Interviewer: The starting design is a 63-residue minibinder against a bacterial protein, the ferredoxin subunit of nitrite reductase and ring-hydroxylating dioxygenase.

Target: MKTVSVATTSQIKEGELLAVKVENQKVLLTKIDDRIYAVENKCPHLGMPLAKGKVCDRAVTCRWHGASFDLTTGENVKWVDSFVGIPLPEWSHQALSIGKSAQSIKTYPVTTQGDEVSISI

Starting binder: QMHHLSPKETREYILQIFEGMRDFTAEMEEMVKEDPKNAAEHYRKLIQMEGPAIFFINMLLNQ

Predicted complex (target, then binder):
Amino acid sequence: MKTVSVATTSQIKEGELLAVKVENQKVLLTKIDDRIYAVENKCPHLGMPLAKGKVCDRAVTCRWHGASFDLTTGENVKWVDSFVGIPLPEWSHQALSIGKSAQSIKTYPVTTQGDEVSISI
Amino acid sequence: QMHHLSPKETREYILQIFEGMRDFTAEMEEMVKEDPKNAAEHYRKLIQMEGPAIFFINMLLNQ
Repeated sequence: MKTVSVATTSQIKEGELLAVKVENQKVLLTKIDDRIYAVENKCPHLGMPLAKGKVCDRAVTCRWHGASFDLTTGENVKWVDSFVGIPLPEWSHQALSIGKSAQSIKTYPVTTQGDEVSISI
Repeated sequence: QMHHLSPKETREYILQIFEGMRDFTAEMEEMVKEDPKNAAEHYRKLIQMEGPAIFFINMLLNQ
């Protein structure tokens, strides 16, 4: 495990996502209540990037099938329930999952020193 | 559960599905461009996306 500088604090706006690539890992950085968090930029359903997802209430929602993840913990808070923004009835959610059960996403320890943001990978 | 939709509502959902598939394909092409050694894995995601799309369209048409 090593610590890598990835951004400045000024590059990361409150409630917004900043996608960075660190040693072949895709990472999302965000600022919530003036603290910086780092999570994996990959939805575990189909592996699509989460960077274009919608942020609401400290969670990012993947744009394709609606899986949502807490940006501070990486915990899955909602599994797949929609198709390209169309909410689907509950009986269809199993088919939408294509046999994949709910999973959480990886988080990375963040340290800040002055304006410099680093993550441990 | 899905309620009975008017013909206009059904058309609007079908068009939204096709638009979403176009957008998904575009993002997949970006992923292939960025990671060409895993192109086959990325292309398989298109197939996995198509199944649910076909299922949903059939559900809408057979209401």

How does it sit?

Designer: Two helices lie against a site made mostly of target loops. On the first, binder F24, E27 and M31 cover the patch around target M48, P49 and W64, while binder D23 and E34 form salt bridges with target R63 and K26. The second helix runs from target L46 past F83 to W91. All structures and binding effects here are computed predictions, not experimental findings.

Interviewer: The first step combines G to I at position 20 with E to Q at position 27. Does this variant hold the target more tightly?

Designer: Seemingly not; its predicted grip is far looser. In the baseline, binder G20 grazes target W64 and V84, and binder E27 rests on target M48, P49 and W64. The variant cannot be placed reliably, and the two substitutions' effects cannot be separated here.

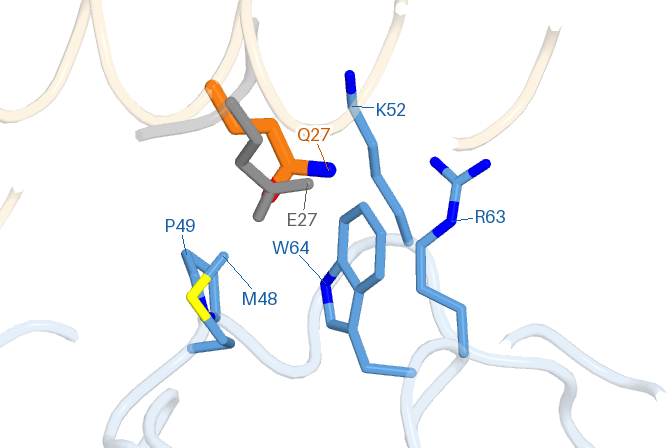
E to Q at position 27, with the old side chain gray, the new one orange, and target M48, P49 and W64 among the blue residues. In every panel, a dashed line is a polar contact in that particular model; the description keeps to bonds found in a majority of the models.

Interviewer: Does E to Y at position 27 reduce affinity?

Designer: Yes, predicted affinity falls sharply. No dependable bound arrangement emerges to compare with the glutamate's contacts. A rigid ring may be too bulky beside target M48, P49 and W64.

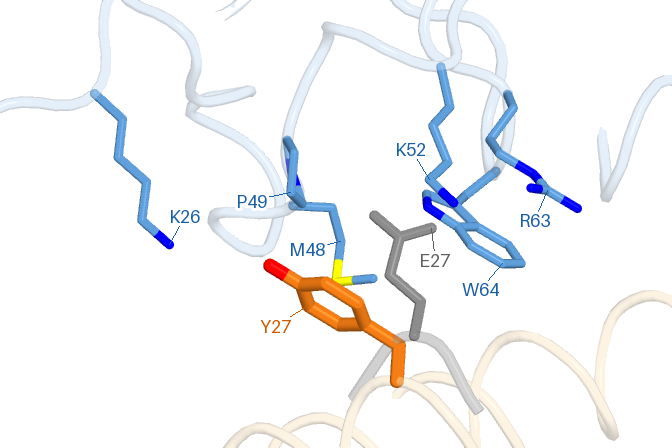
E to Y at position 27, near target M48, P49 and W64.

Interviewer: Would M to V at position 28 tighten or loosen the grip?

Designer: Tighten it greatly, by prediction, so this becomes the baseline. Methionine only brushes target M48, whereas valine nestles against it. Elsewhere, binder F55 gains target A95, and binder K45 stops packing against target L46. The compact side chain may let the helices seat better.

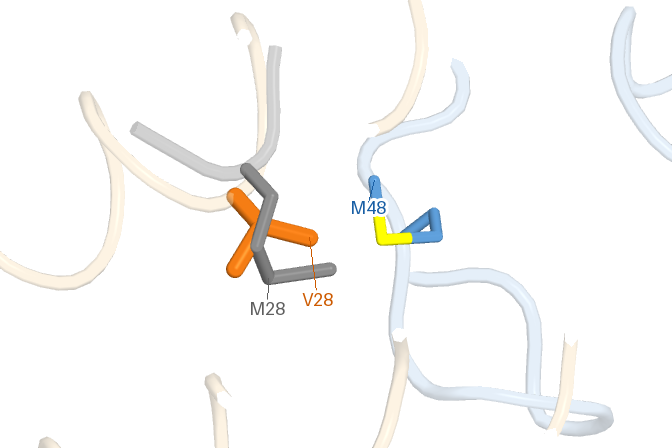
M to V at position 28, beside target M48.

Interviewer: Is F to L at position 55 an improvement or a regression in binding?

Designer: A predicted regression. The phenylalanine, on the second helix, lies against target W91 and A95, while leucine scarcely reaches A95. That target helix seems to favor the broader aromatic surface.

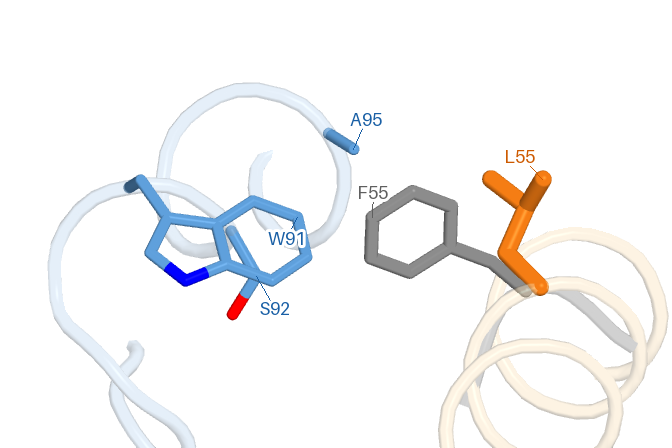
F to L at position 55, with target W91, S92 and A95.

Interviewer: Does G to I at position 20, on its own, weaken or strengthen binding?

Designer: It severely weakens modelled binding, leaving no trustworthy placement. Glycine probably lets the first helix approach target W64 and V84, where a branched side chain would crowd them. This substitution could therefore account for the first step's result.

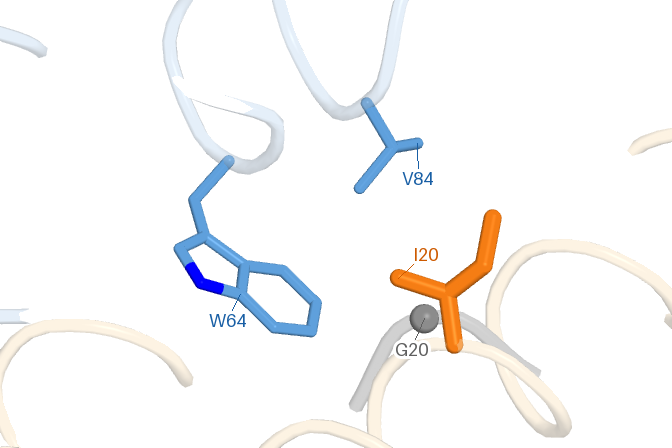
G to I at position 20, near target W64 and V84.

Interviewer: Does P to Q at position 52 push affinity up or down?

Designer: Up, in the prediction, and it joins the baseline. Proline touches target F83 and I98. Glutamine keeps F83 and adds hydrogen bonds to target H65 and the backbone of target A95 and L96. Those bonds plausibly outweigh contacts lost elsewhere, and removing proline may also steady the second helix.

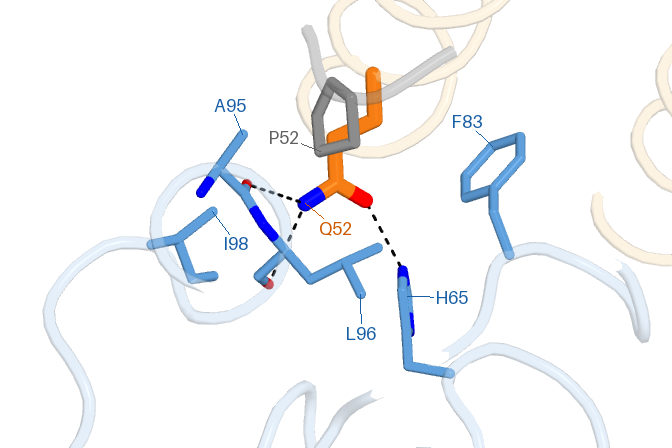
P to Q at position 52, among target H65, F83, A95, L96 and I98.

Interviewer: With F to H at position 24 and E to F at position 27, does the binder hold on more tightly?

Designer: Seemingly not; the computed grip loosens greatly. Binder F24 spans target L46, M48 and W64, but the more polar histidine keeps only W64. Position 27 keeps target W64 and trades M48 for P49. Uncovering M48 may be costly, though neither substitution can be singled out.

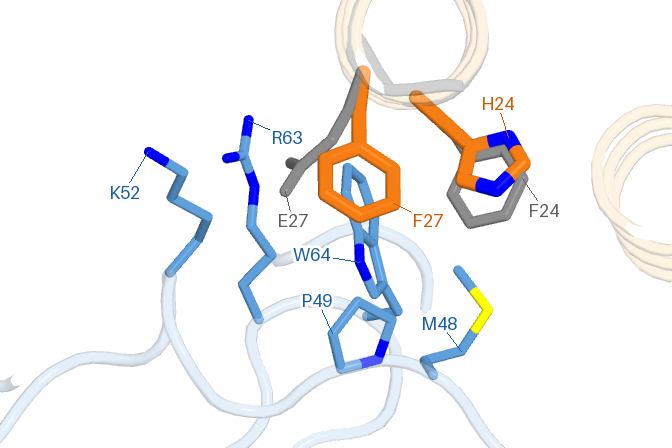
F to H at position 24 and E to F at position 27, with the old binder overlaid on the new pose near target M48, P49 and W64.

Interviewer: Does F to W at position 24 reduce affinity?

Designer: Yes, it is expected to. Tryptophan retains target L46, M48 and W64 and reaches H65, but binder M49 loses its own contact with that histidine. The larger ring may be displacing a useful neighbor.

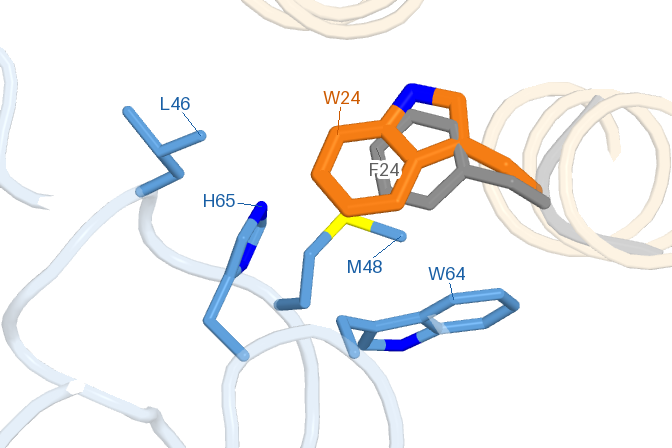
F to W at position 24, with target L46, M48, W64 and H65.

Interviewer: Would Q to Y at position 16 tighten or loosen the grip?

Designer: Loosen it, as modelled. Both side chains lean on target I86, but the baseline's glutamine also hydrogen-bonds to the backbone of target V84. Tyrosine loses that bond, presumably because its hydroxyl cannot sit where the amide does.

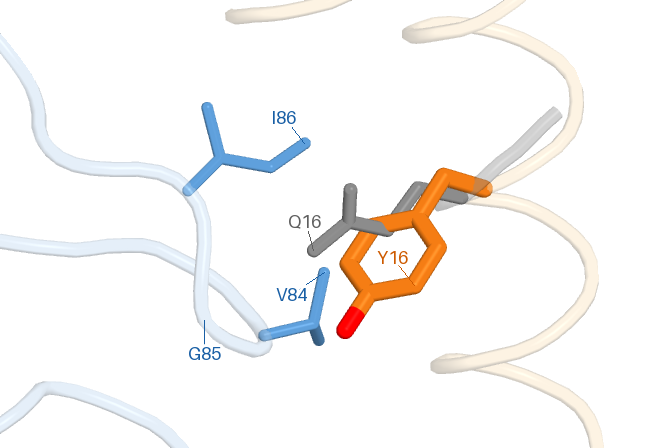
Q to Y at position 16, beside target V84, G85 and I86.

Interviewer: Is E to T at position 27 an improvement or a regression?

Designer: Neither; predicted binding is on par, so glutamate stays. Threonine keeps target M48 and exchanges W64 for P49, while binder E30 gains a salt bridge to target K52. Position 27 apparently can do without a negative charge.

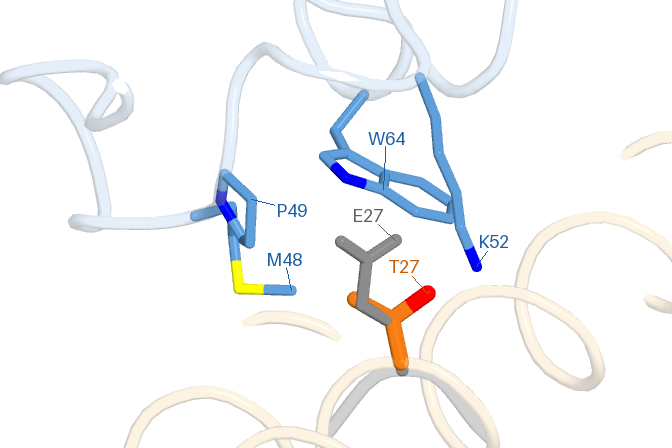
E to T at position 27, with target M48, P49, K52 and W64.

Interviewer: Does D to P at position 23 weaken or strengthen binding?

Designer: It weakens predicted binding. Proline still touches target W64 but cannot replace aspartate's salt bridge to target R63. Binder Q16 also loses its bond to target V84, perhaps because proline distorts the first helix.

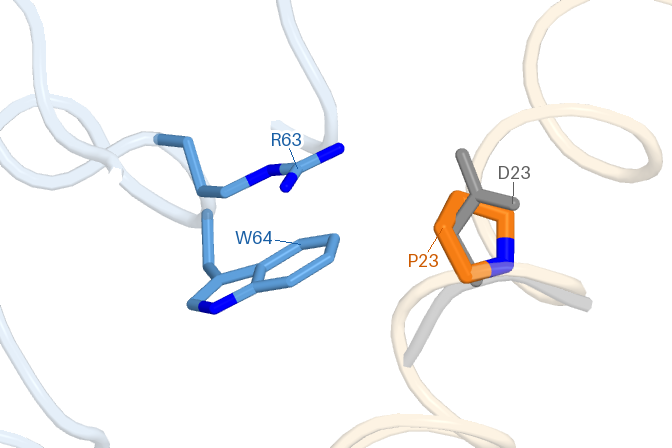
D to P at position 23, beside target R63 and W64.

Interviewer: Which way does Q to Y at position 52 push affinity?

Designer: Down, by prediction. Tyrosine presses against target H45, H65, F83 and L96, and hydrogen-bonds to H45 and the L96 backbone. However, glutamine's bonds to target H65 and A95 disappear, and binder F24 loses target L46. Fit seems to matter more here than added bulk.

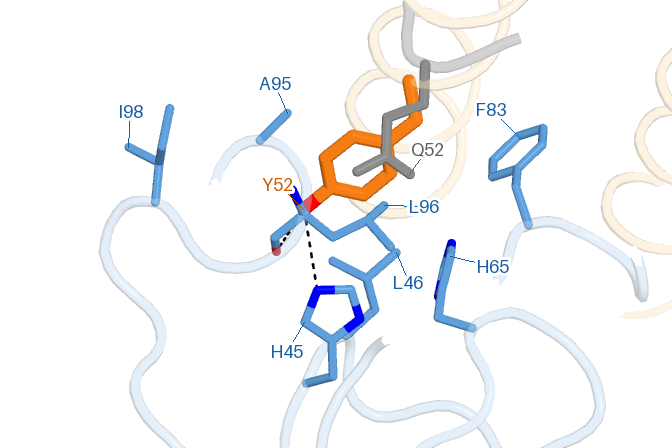
Q to Y at position 52, among target H45, H65, F83 and L96.

Interviewer: The next step pairs M to F at position 31 with M to Y at position 49. Does it hold more tightly?

Designer: Seemingly not; the modelled hold is much weaker. Position 31 still meets target M48 and P49, and position 49 still meets target W64, H65 and F83. Contacts elsewhere shift both ways without clearly explaining the drop. Flexible methionine may fit better than a ring at one or both positions.

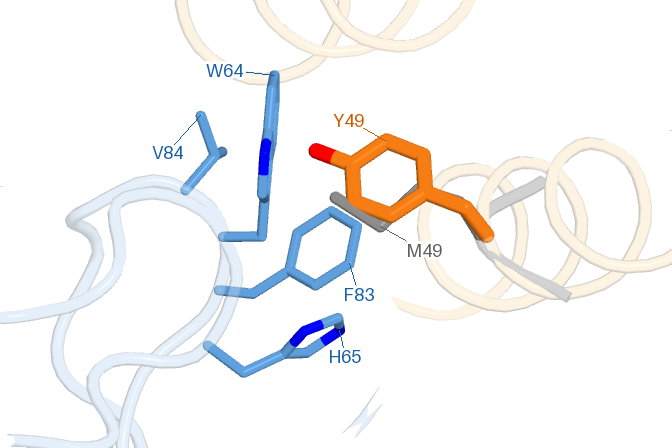
M to Y at position 49, with target W64, H65, F83 and V84.

Interviewer: Does Q to R at position 52 reduce affinity?

Designer: Yes, computed affinity drops. Arginine lies against target F83 and I98, as proline does, and makes none of glutamine's hydrogen bonds. The shorter, neutral amide appears better matched to target H65 and the nearby backbone.

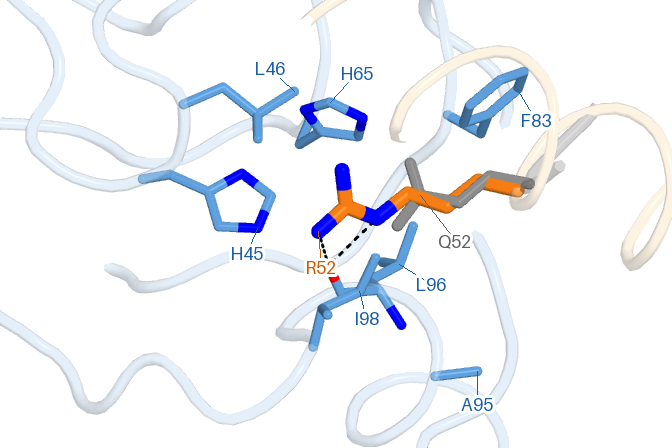
Q to R at position 52, near target H65, F83, L96 and I98.

Interviewer: Would Q to I at position 48, together with F to V at position 56, tighten or loosen the grip?

Designer: Tighten it, the prediction says, and both enter the baseline. Isoleucine keeps glutamine's partners, target L46 and I98, and may suit their hydrophobic surfaces better. Valine keeps target F83 and L88 but gives up L96. Among other shifts, binder Q52 now packs against that leucine and loses its bond to target A95. Neither substitution can be credited alone.

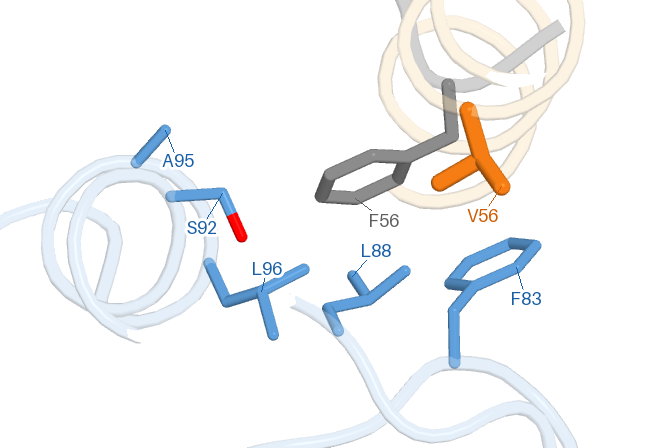
F to V at position 56, with target F83, L88 and L96.

Interviewer: Is Y to K at position 13 an improvement or a regression?

Designer: Neither; expected binding is about the same, and tyrosine stays. Both residues contact target I86, so lysine's hydrocarbon stem can probably stand in for the ring.

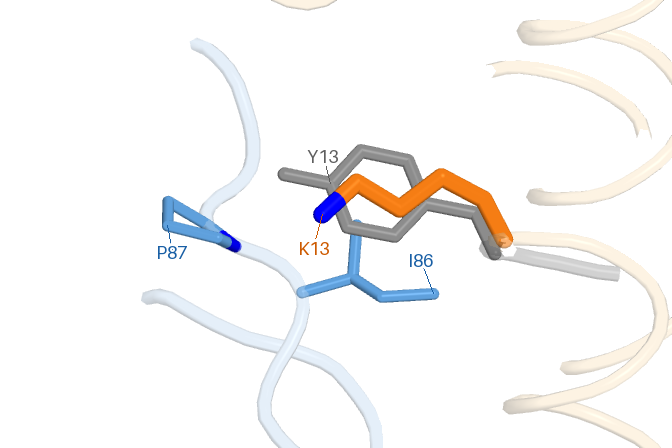
Y to K at position 13, beside target I86 and P87.

Interviewer: Which design comes out best overall?

Designer: The one carrying M to V at position 28, Q to I at position 48, P to Q at position 52 and F to V at position 56. Its predicted binding is far better than the start's, and its interface is modelled with confidence.

Final binder: QMHHLSPKETREYILQIFEGMRDFTAEVEEMVKEDPKNAAEHYRKLIIMEGQAIFVINMLLNQ

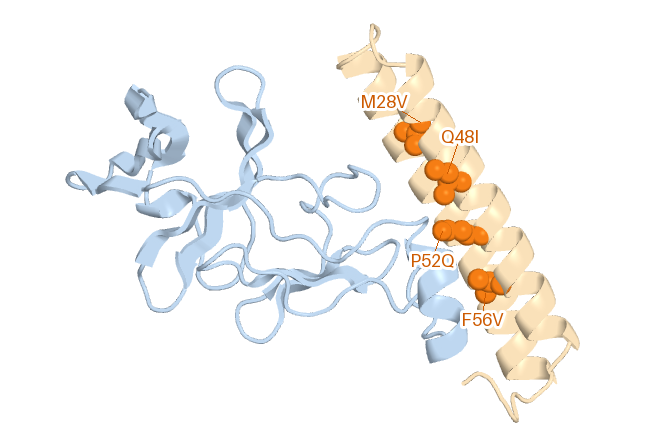
The whole final complex, with the target pale blue, the binder pale orange and the side chains that differ from the start as orange spheres.

Interviewer: What does this target want from a binder?

Designer: The predictions favor closely fitted hydrophobic packing with a few well-placed polar groups. On the binder's first helix, that means phenylalanine at 24 and compact valine at 28 against target M48, with glycine at 20 leaving room. Aspartate at 23 pairs with target R63, and glutamine at 16 bonds to the target backbone.

On the second helix, they favor glutamine at 52 for target H65 and L96, an aromatic ring at 55 against target W91, and isoleucine at 48 together with valine at 56. Binder position 13 tolerates lysine, and 27 tolerates threonine.

They argue against bulk at binder position 20, an aromatic ring at 16 or 27, tryptophan at 24, proline at 23, and replacing both methionines at 31 and 49 with rings. At 52, proline, tyrosine and arginine all fall short of glutamine.